# Reshaping a minibinder against a Marinobacterium AMMECR1 domain

The starting design was a 92-residue minibinder modelled against an AMMECR1 domain-containing protein from Marinobacterium. All structures and outcomes here were computed, and none was measured in an experiment.

Target sequence: MSFSNQLLGEVHELARQSLLASFGRAVEPDEPKALEAPGCCFVTLTKHGALRGCIGSLEPHRSLARDVIENSRSAAFSDPRFPVLGESELGDLEIEVSILGPHREIRIASEQELLEALEPGIDGLVLVFEGRRATFLPSVWEQLAEPVDFLQALKRKAGLPEQFWSEDMRWYRYGVQRVGGWLIARG

Starting binder: GRVELEIDFLQSLPREKVEEFERRLEEELGLEPEEYEVRNEPLRLIDQPARGRSLIVNILIEVPDDPEERARAKRERRDRADRIYDEIYASR

Predicted structure:
């Protein structure tokens, strides 16, 4: 399903309000009817241009609205890579929601076919191998524009050698619609 | 010999659809209940938190000793399991 700009704005507002409510700066949001359908997202917090938290769901398991609310809070308070978010940080945060489209397996016979199939700037990618699962959101293409570099980095993220290849690897692609902005409006 | 083929479908199924998957594994692939396991597990990403559940399917299969023939046998079984999964997932 493709989200209109108006609906994307509602997603961003829901993410903002869920965090602000956690600090007593907004009313606890209700789930908008427009976002009742099952869906999944990643919520990314950045501060001064750097990653501050990122939590998401790779499969729909609740309404998109609930997923936005919960992942926003988890990115702020339950990402073990970062300290719990403090109220003093709110003015410096941007919050972005990446709504994931369906995952589709990339059925290929070789690494060369995978490299040729990838669409830079468009594909999110999941690697699965022997209990190892790793993903890059499409935004990673901004830093790793070449498919070879993108793929090698994803293998490294999964704890595999950059040149490793096995036909037992499984690869999934997904698309993303993104919406983001400042957590607290700037003048 | 016999080996275990593990398939991570990444996207989970409701309990009644898991039961349907099990029935189809028996009917279409000729598996006995002791020769497979279908389960939802919490989804885990390396170096990154994530939410959701994956469907994990384990199937015992008979494979030839020749590496090329072994790979073909594994692909054939995986493809059949993939088709069953895709049909059930589309109907959820």
């Amino acid at each position: 399903m493709s989200f209109s700009n108006q609906l994307l704005g509602e997603v961003h507002e829901l993410a903002r309000q869920s965090l602000l409510a956690s600090f007593g700066r907004a009313v606890e949001p209700d789930e908008p009817k427009a976002l009742e359908a099952p869906g999944c997202c990643f919520v990314t917090l950045t501060k001064h241009g750097a990653l501050r938290g990122c939590i998401g769901s790779l499969e729909p398991h609740r309404s998109l609205a609930r997923d936005v609310i919960e992942n926003s809070r988890s990115a702020a308070f339950s990402d073990p890579r970062f300290p719990v978010l403090g109220e003093s940080e709110l003015g410096d945060l941007e919050i972005e929601v990446s709504i994931l489209g369906p995952h589709r397996e990339i059925r290929i016979a070789s690494e060369q076919e995978l490299l040729e199939a990838l669409e830079p700037g468009i594909d999110g990618l999941v690697l699965v191998f022997e209990g190892r699962r790793a993903t890059f959101l499409p935004s990673v293409w901004e830093q790793l524009a070449e498919p070879v570099d993108f793929l090698q980095a994803l293998k490294r993220k999964a704890g595999l050698p950059e040149q490793f290849w096995s036909e037992d690897m499984r690869w999934y692609r997904y698309g993303v619609q993104r919406v983001g902005g400042w957590l607290i409006a700037r003048g | 010999g016999r080996v275990e083929l593990e398939i991570d479908f990444l996207q989970s199924l409701p309990r009644e659809k898991v039961e349907e998957f099990e029935r189809r594994l028996e009917e279409e692939l000729g598996l006995e209940p002791e020769e497979y396991e279908v389960r939802n597990e919490p989804l885990r990403l390396i170096d990154q938190p994530a939410r959701g559940r994956s469907l994990i399917v384990n199937i015992l299969i008979e494979v030839p000793d020749d590496p090329e023939e072994r790979a073909r046998a594994k692909r054939e079984r995986r493809d059949r399991a993939d088709r069953i999964y895709d049909e059930i997932y589309a109907s959820r």

The binder's Arg51 paired its backbone with the target's Gly56 and Leu58, while binder Leu10 rested against target His103, Val126 and Tyr172. A charged binder helix formed salt bridges with the target's Arg107, Glu167, Asp168 and Arg170.

Each mutant was compared with the template, the best design up to that point. Changes were always made in the binder.

## Mutant 1

Leucine 43 was changed to phenylalanine, glutamine 48 to proline and arginine 53 to glutamate. The old residues had contacted target Leu58, Lys157 and Glu59, respectively.

The mutant ranked far higher and became the template. Pro48 settled against target Phe42 and Cys54, Phe43 reached target Arg133, and binder Asp47 gained a salt bridge to target Arg81. Glu53 kept a backbone hydrogen bond to target Glu59 despite their like charges. Proline may have stiffened the loop against a nonpolar patch, though no change was tested alone.

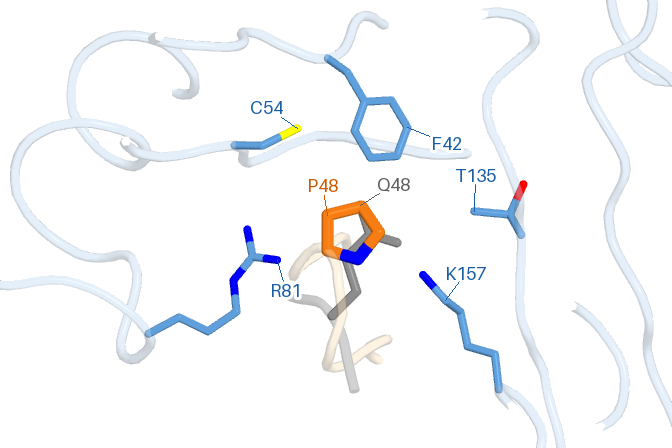
Glutamine 48 to proline near target Phe42, Cys54 and Lys157, with the old side chain gray, the new one orange and target residues blue. Dashes in these pictures mark polar contacts in a single prediction; the text counts only contacts that most of the models share.

## Mutant 2

Aspartate 8 went to serine, phenylalanine 9 to leucine and glutamine 11 to glutamate. Asp8 had touched target Val128 and paired with Arg133, while Phe9 and Gln11 lay against target Arg170 and His103.

This combination underperformed in silico. Glu11 hydrogen-bonded to target His103, but the smaller Ser8 and Leu9 only grazed the surface, a loss that probably outweighed the new bond.

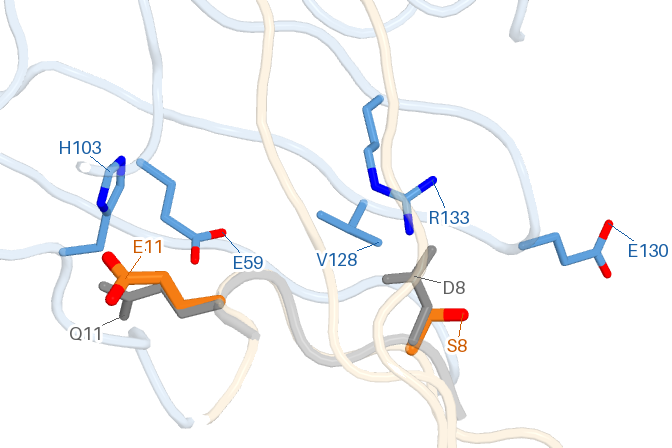
Aspartate 8 to serine and glutamine 11 to glutamate, with target His103, Val128 and Arg133.

## Mutant 3

The changes were aspartate 8 to glycine, proline 49 to glycine and glutamate 53 to lysine. On the target, Asp8 had engaged Val128 and Arg133, Pro49 had met Ile55, Gly56 and Asp79, and Glu53 had bonded to Glu59.

The calculation strongly disfavored the mutant. The binder shifted, position 8 lost its salt bridge, Gly49 kept only its backbone bond and Lys53 hardly reached target Glu59. Two flexible glycines may have loosened the interface.

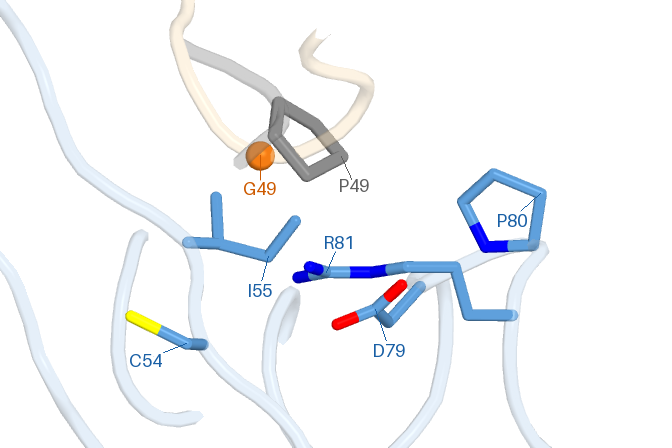
Proline 49 to glycine beside target Ile55 and Asp79.

## Mutant 4

Phenylalanine 9, which lay against target Arg170, was changed to tyrosine, and tyrosine 85, which had no stable target contact, to phenylalanine.

The pair was predicted to be helpful and was carried into the template. Tyr9 stayed on target Arg170, now joined by binder Ile7, and binder Lys74 gained a salt bridge to target Asp168. Neither changed residue found a new partner, so the contacts offered no clear explanation.

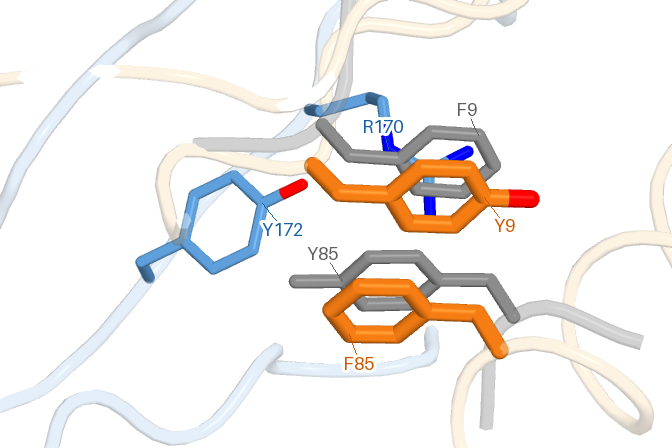
Phenylalanine 9 to tyrosine and tyrosine 85 to phenylalanine, with target Arg170 and Tyr172.

## Mutant 5

Tyrosine 9 and leucine 10 both went to tryptophan, and proline 49 to asparagine. Their target partners had included Arg170, Val126 and Ile55, respectively.

The mutant ranked far lower and could not be placed reliably on the target. Adjacent tryptophans may have been too bulky, although losing Pro49 could also have been responsible.

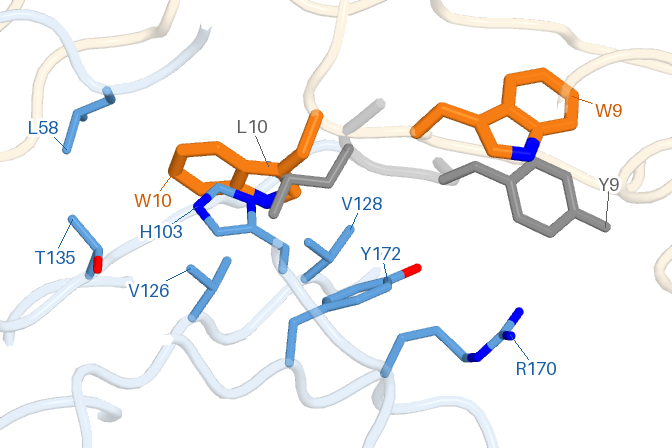
Tyrosine 9 and leucine 10 to tryptophan, with target His103, Val126, Arg170 and Tyr172.

## Mutant 6

Glutamate 34 was changed to glycine, leucine 45 to phenylalanine and proline 49 to valine. Glu34 had no lasting contact, Leu45 had touched target Leu58, Arg133 and Thr135, and Pro49 had rested on target Ile55 and Asp79.

These changes were computed to be highly unfavorable. Phe45 nevertheless added target Ala134, and Val49 added a backbone bond to target Cys54. Binder Arg51 lost its packing against target Ser57 and His61, which may have mattered more than the added contacts.

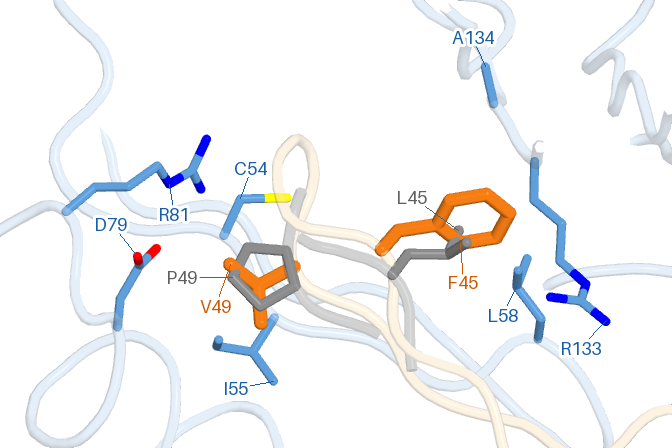
Proline 49 to valine and leucine 45 to phenylalanine, with target Cys54, Ile55, Leu58 and Ala134.

## Mutant 7

Glutamine 11 went to phenylalanine, proline 49 to aspartate and arginine 72 to glutamate. Gln11 had bonded to the backbone of target His103, Pro49 had lain beside target Asp79, and Arg72 had no regular partner.

The mutant underperformed by a wide margin in silico. Phe11 met target His103 and Tyr172, but Asp49 brought negative charge close to target Asp79. Repulsion and the loss of proline's rigidity were both plausible causes.

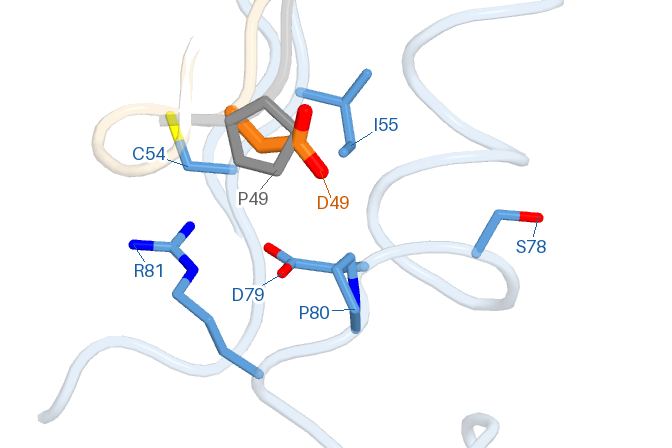
Proline 49 to aspartate near target Ile55, Asp79 and Arg81.

## Mutant 8

This mutant combined glutamate 41 to aspartate, phenylalanine 43 to alanine and arginine 51 to lysine. Glu41 had paired with target Arg133, Phe43 had covered target Leu58 and Arg133, and Arg51 had stretched along target Ser57 and His61.

The set was predicted to be very harmful. No dependable binding arrangement emerged, perhaps because all three side chains lost reach at once.

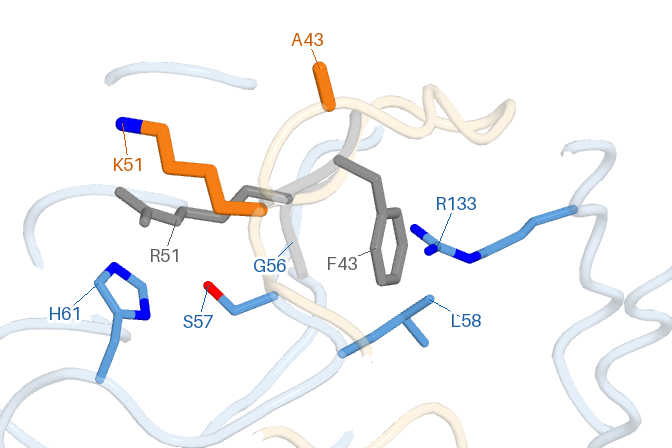
Arginine 51 to lysine and phenylalanine 43 to alanine, with target Ser57, Leu58, His61 and Arg133.

## Mutant 9

Leucine 10 was changed to arginine and arginine 51 to lysine. Leu10 had nestled among target His103, Val126 and Tyr172, and Arg51 against target Ser57 and His61.

The pair was heavily disfavored by the calculation, and the binder's position became uncertain. A charge in leucine's largely nonpolar site would probably be costly to strip of water.

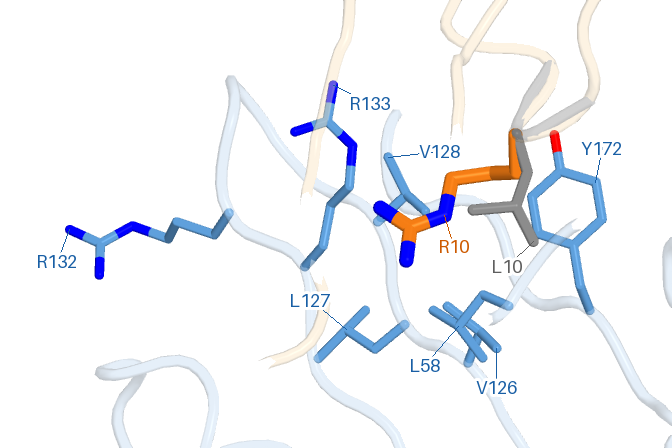
Leucine 10 to arginine, superimposed on the template's pose, near target Val126, Val128 and Tyr172.

## Mutant 10

Isoleucine 7 went to alanine, lysine 74 to glutamate and aspartate 86 to glutamate. Ile7 had leaned on target Arg170, while Lys74 and Asp86 formed salt bridges with target Asp168 and Arg107.

The mutant ranked lower. Glu86 preserved its bridge, though close to target Glu105, whereas Glu74 lost its partner and Ala7 scarcely reached the target. Reduced packing and poorer charge matching may both have contributed.

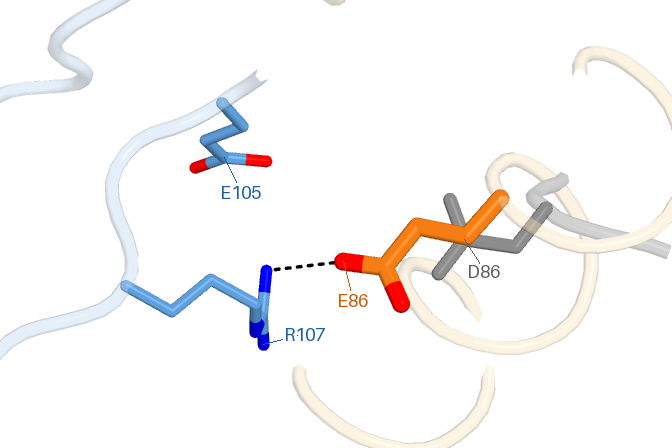
Aspartate 86 to glutamate beside target Glu105 and Arg107.

## Mutant 11

Aspartate 47 was changed to alanine, proline 48 to isoleucine and arginine 51 to alanine. Asp47 had held target Arg81 and Lys157, Pro48 had touched target Phe42 and Cys54, and Arg51 had followed the target strand around Ser57.

The outcome was computed to be strongly unfavorable, with no trustworthy placement. Removing a salt bridge, a rigid ring and a long side chain together probably unsettled this segment.

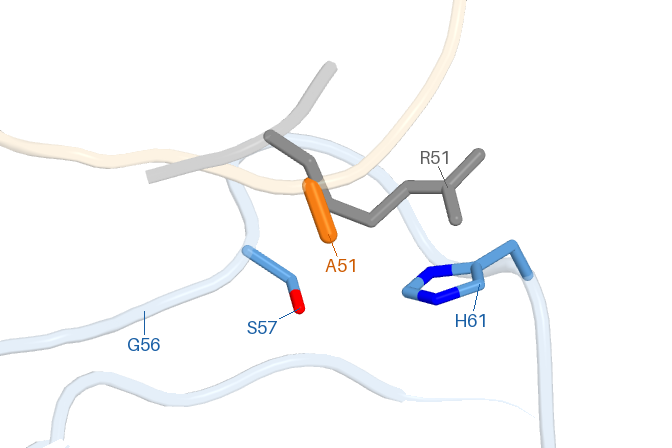
Arginine 51 to alanine, with target Gly56, Ser57 and His61.

## Mutant 12

Phenylalanine 43 went to leucine, arginine 51 to alanine and aspartate 82 to phenylalanine. Phe43 and Arg51 had both contacted target Leu58, and Asp82 had paired with target Arg170.

This mutant ranked far below the template, and how it sat was unresolved. The starting design had accommodated Leu43, so the other two changes were likelier causes.

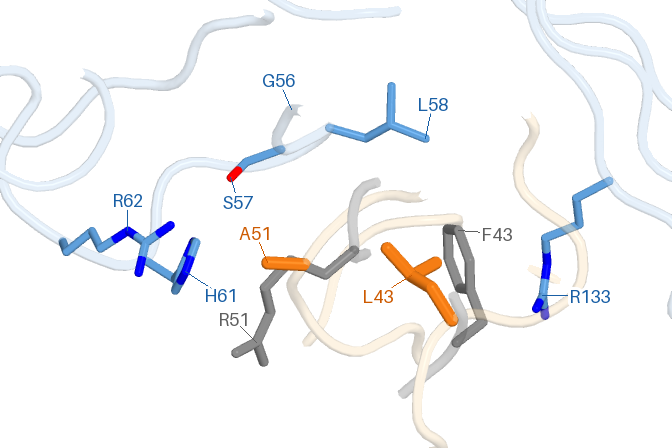
Arginine 51 to alanine and phenylalanine 43 to leucine, with target Ser57, Leu58, His61 and Arg133.

## Mutant 13

Arginine 51, lying against target Ser57 and His61, was changed to lysine, and alanine 71, which brushed target Glu167, to glutamate.

The calculation disfavored the pair. Lys51 kept the backbone bonds but not arginine's packing, and binder Lys74 lost its bridge to target Asp168. Either loss could have mattered. The milder decline suggested that Lys51 alone did not explain mutants 8 and 9.

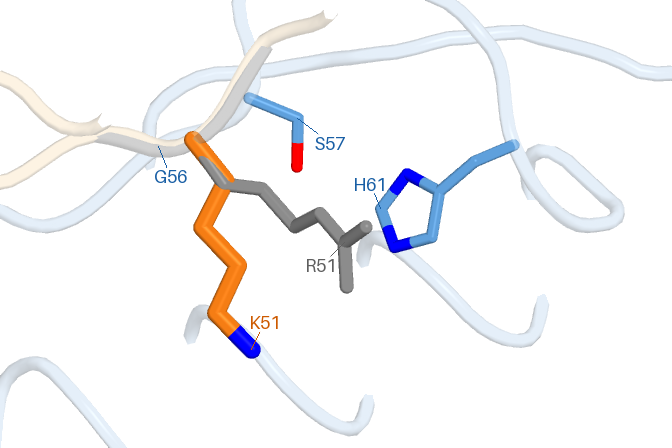
Arginine 51 to lysine beside target Gly56, Ser57 and His61.

## Mutant 14

The changes were aspartate 8 to methionine, aspartate 47 to glutamate and serine 54 to glutamate. Asp8 and Asp47 had formed salt bridges with target Arg133 and Arg81, and Ser54 had skimmed target Arg133.

They were predicted to be severely harmful. Met8 lost its bridge, Glu54 formed one with target Arg133, and Glu47 kept its own. Contacts lost by binder Ile7, Arg51 and Lys74 may have contributed, but the size of the drop was not well explained.

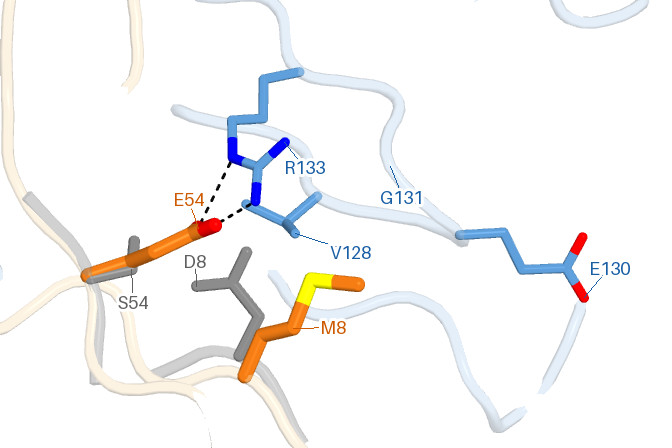
Aspartate 8 to methionine and serine 54 to glutamate, with target Val128, Glu130 and Arg133.

## Mutant 15

Lysine 74 went to glutamine and aspartate 86 to serine. They had paired with target Asp168 and Arg107, respectively.

The mutant underperformed in silico. Neither neutral replacement held a contact, and a new bridge from binder Asp82 to target Arg107 apparently did not compensate.

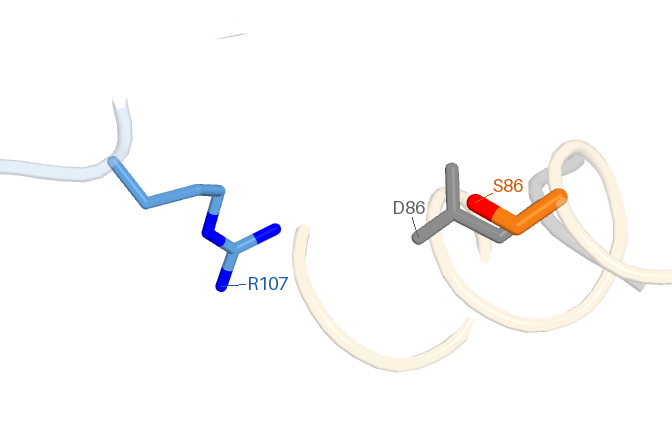
Aspartate 86 to serine near target Arg107.

## What this target wants from a binder

Mutant 4 was the best design overall and ranked far higher than the start. It carried Phe43, Pro48 and Glu53 from mutant 1, plus Tyr9 and Phe85.

Final binder: GRVELEIDYLQSLPREKVEEFERRLEEELGLEPEEYEVRNEPFRLIDPPARGESLIVNILIEVPDDPEERARAKRERRDRADRIFDEIYASR

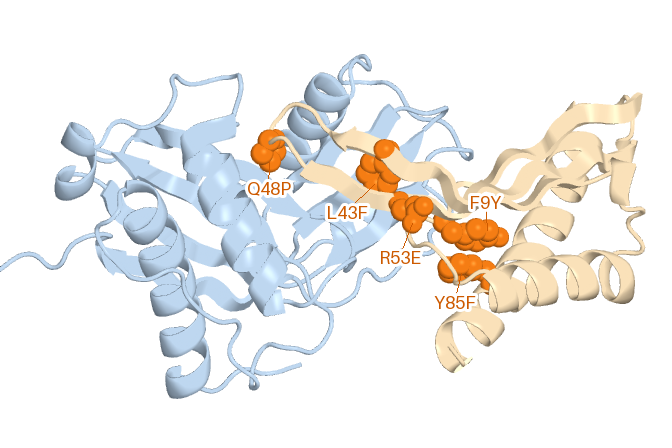
The final complex, with the target pale blue, the binder pale orange and side chains that differ from the start as orange spheres.

Because changes came in groups, preferences at single positions remained inferences. The predictions favored a proline-rich binder loop, with Pro48 on target Phe42 and Cys54, Pro49 on target Ile55, and an aspartate at 47 facing target Arg81. On either side, they favored nonpolar Phe43 and Leu45 over target Leu58, and a long arginine at 51 along the target strand.

Elsewhere, they favored aspartate at binder position 8 for target Arg133, an aromatic ring at 9 for target Arg170, and a moderately sized nonpolar residue at 10. On the helix, Lys74 and Asp86 supplied charges opposite to target Asp168 and Arg107.

The calculations argued against replacing binder Pro49 or Arg51, putting bulk or charge at position 10, and neutralizing or reversing those helix charges.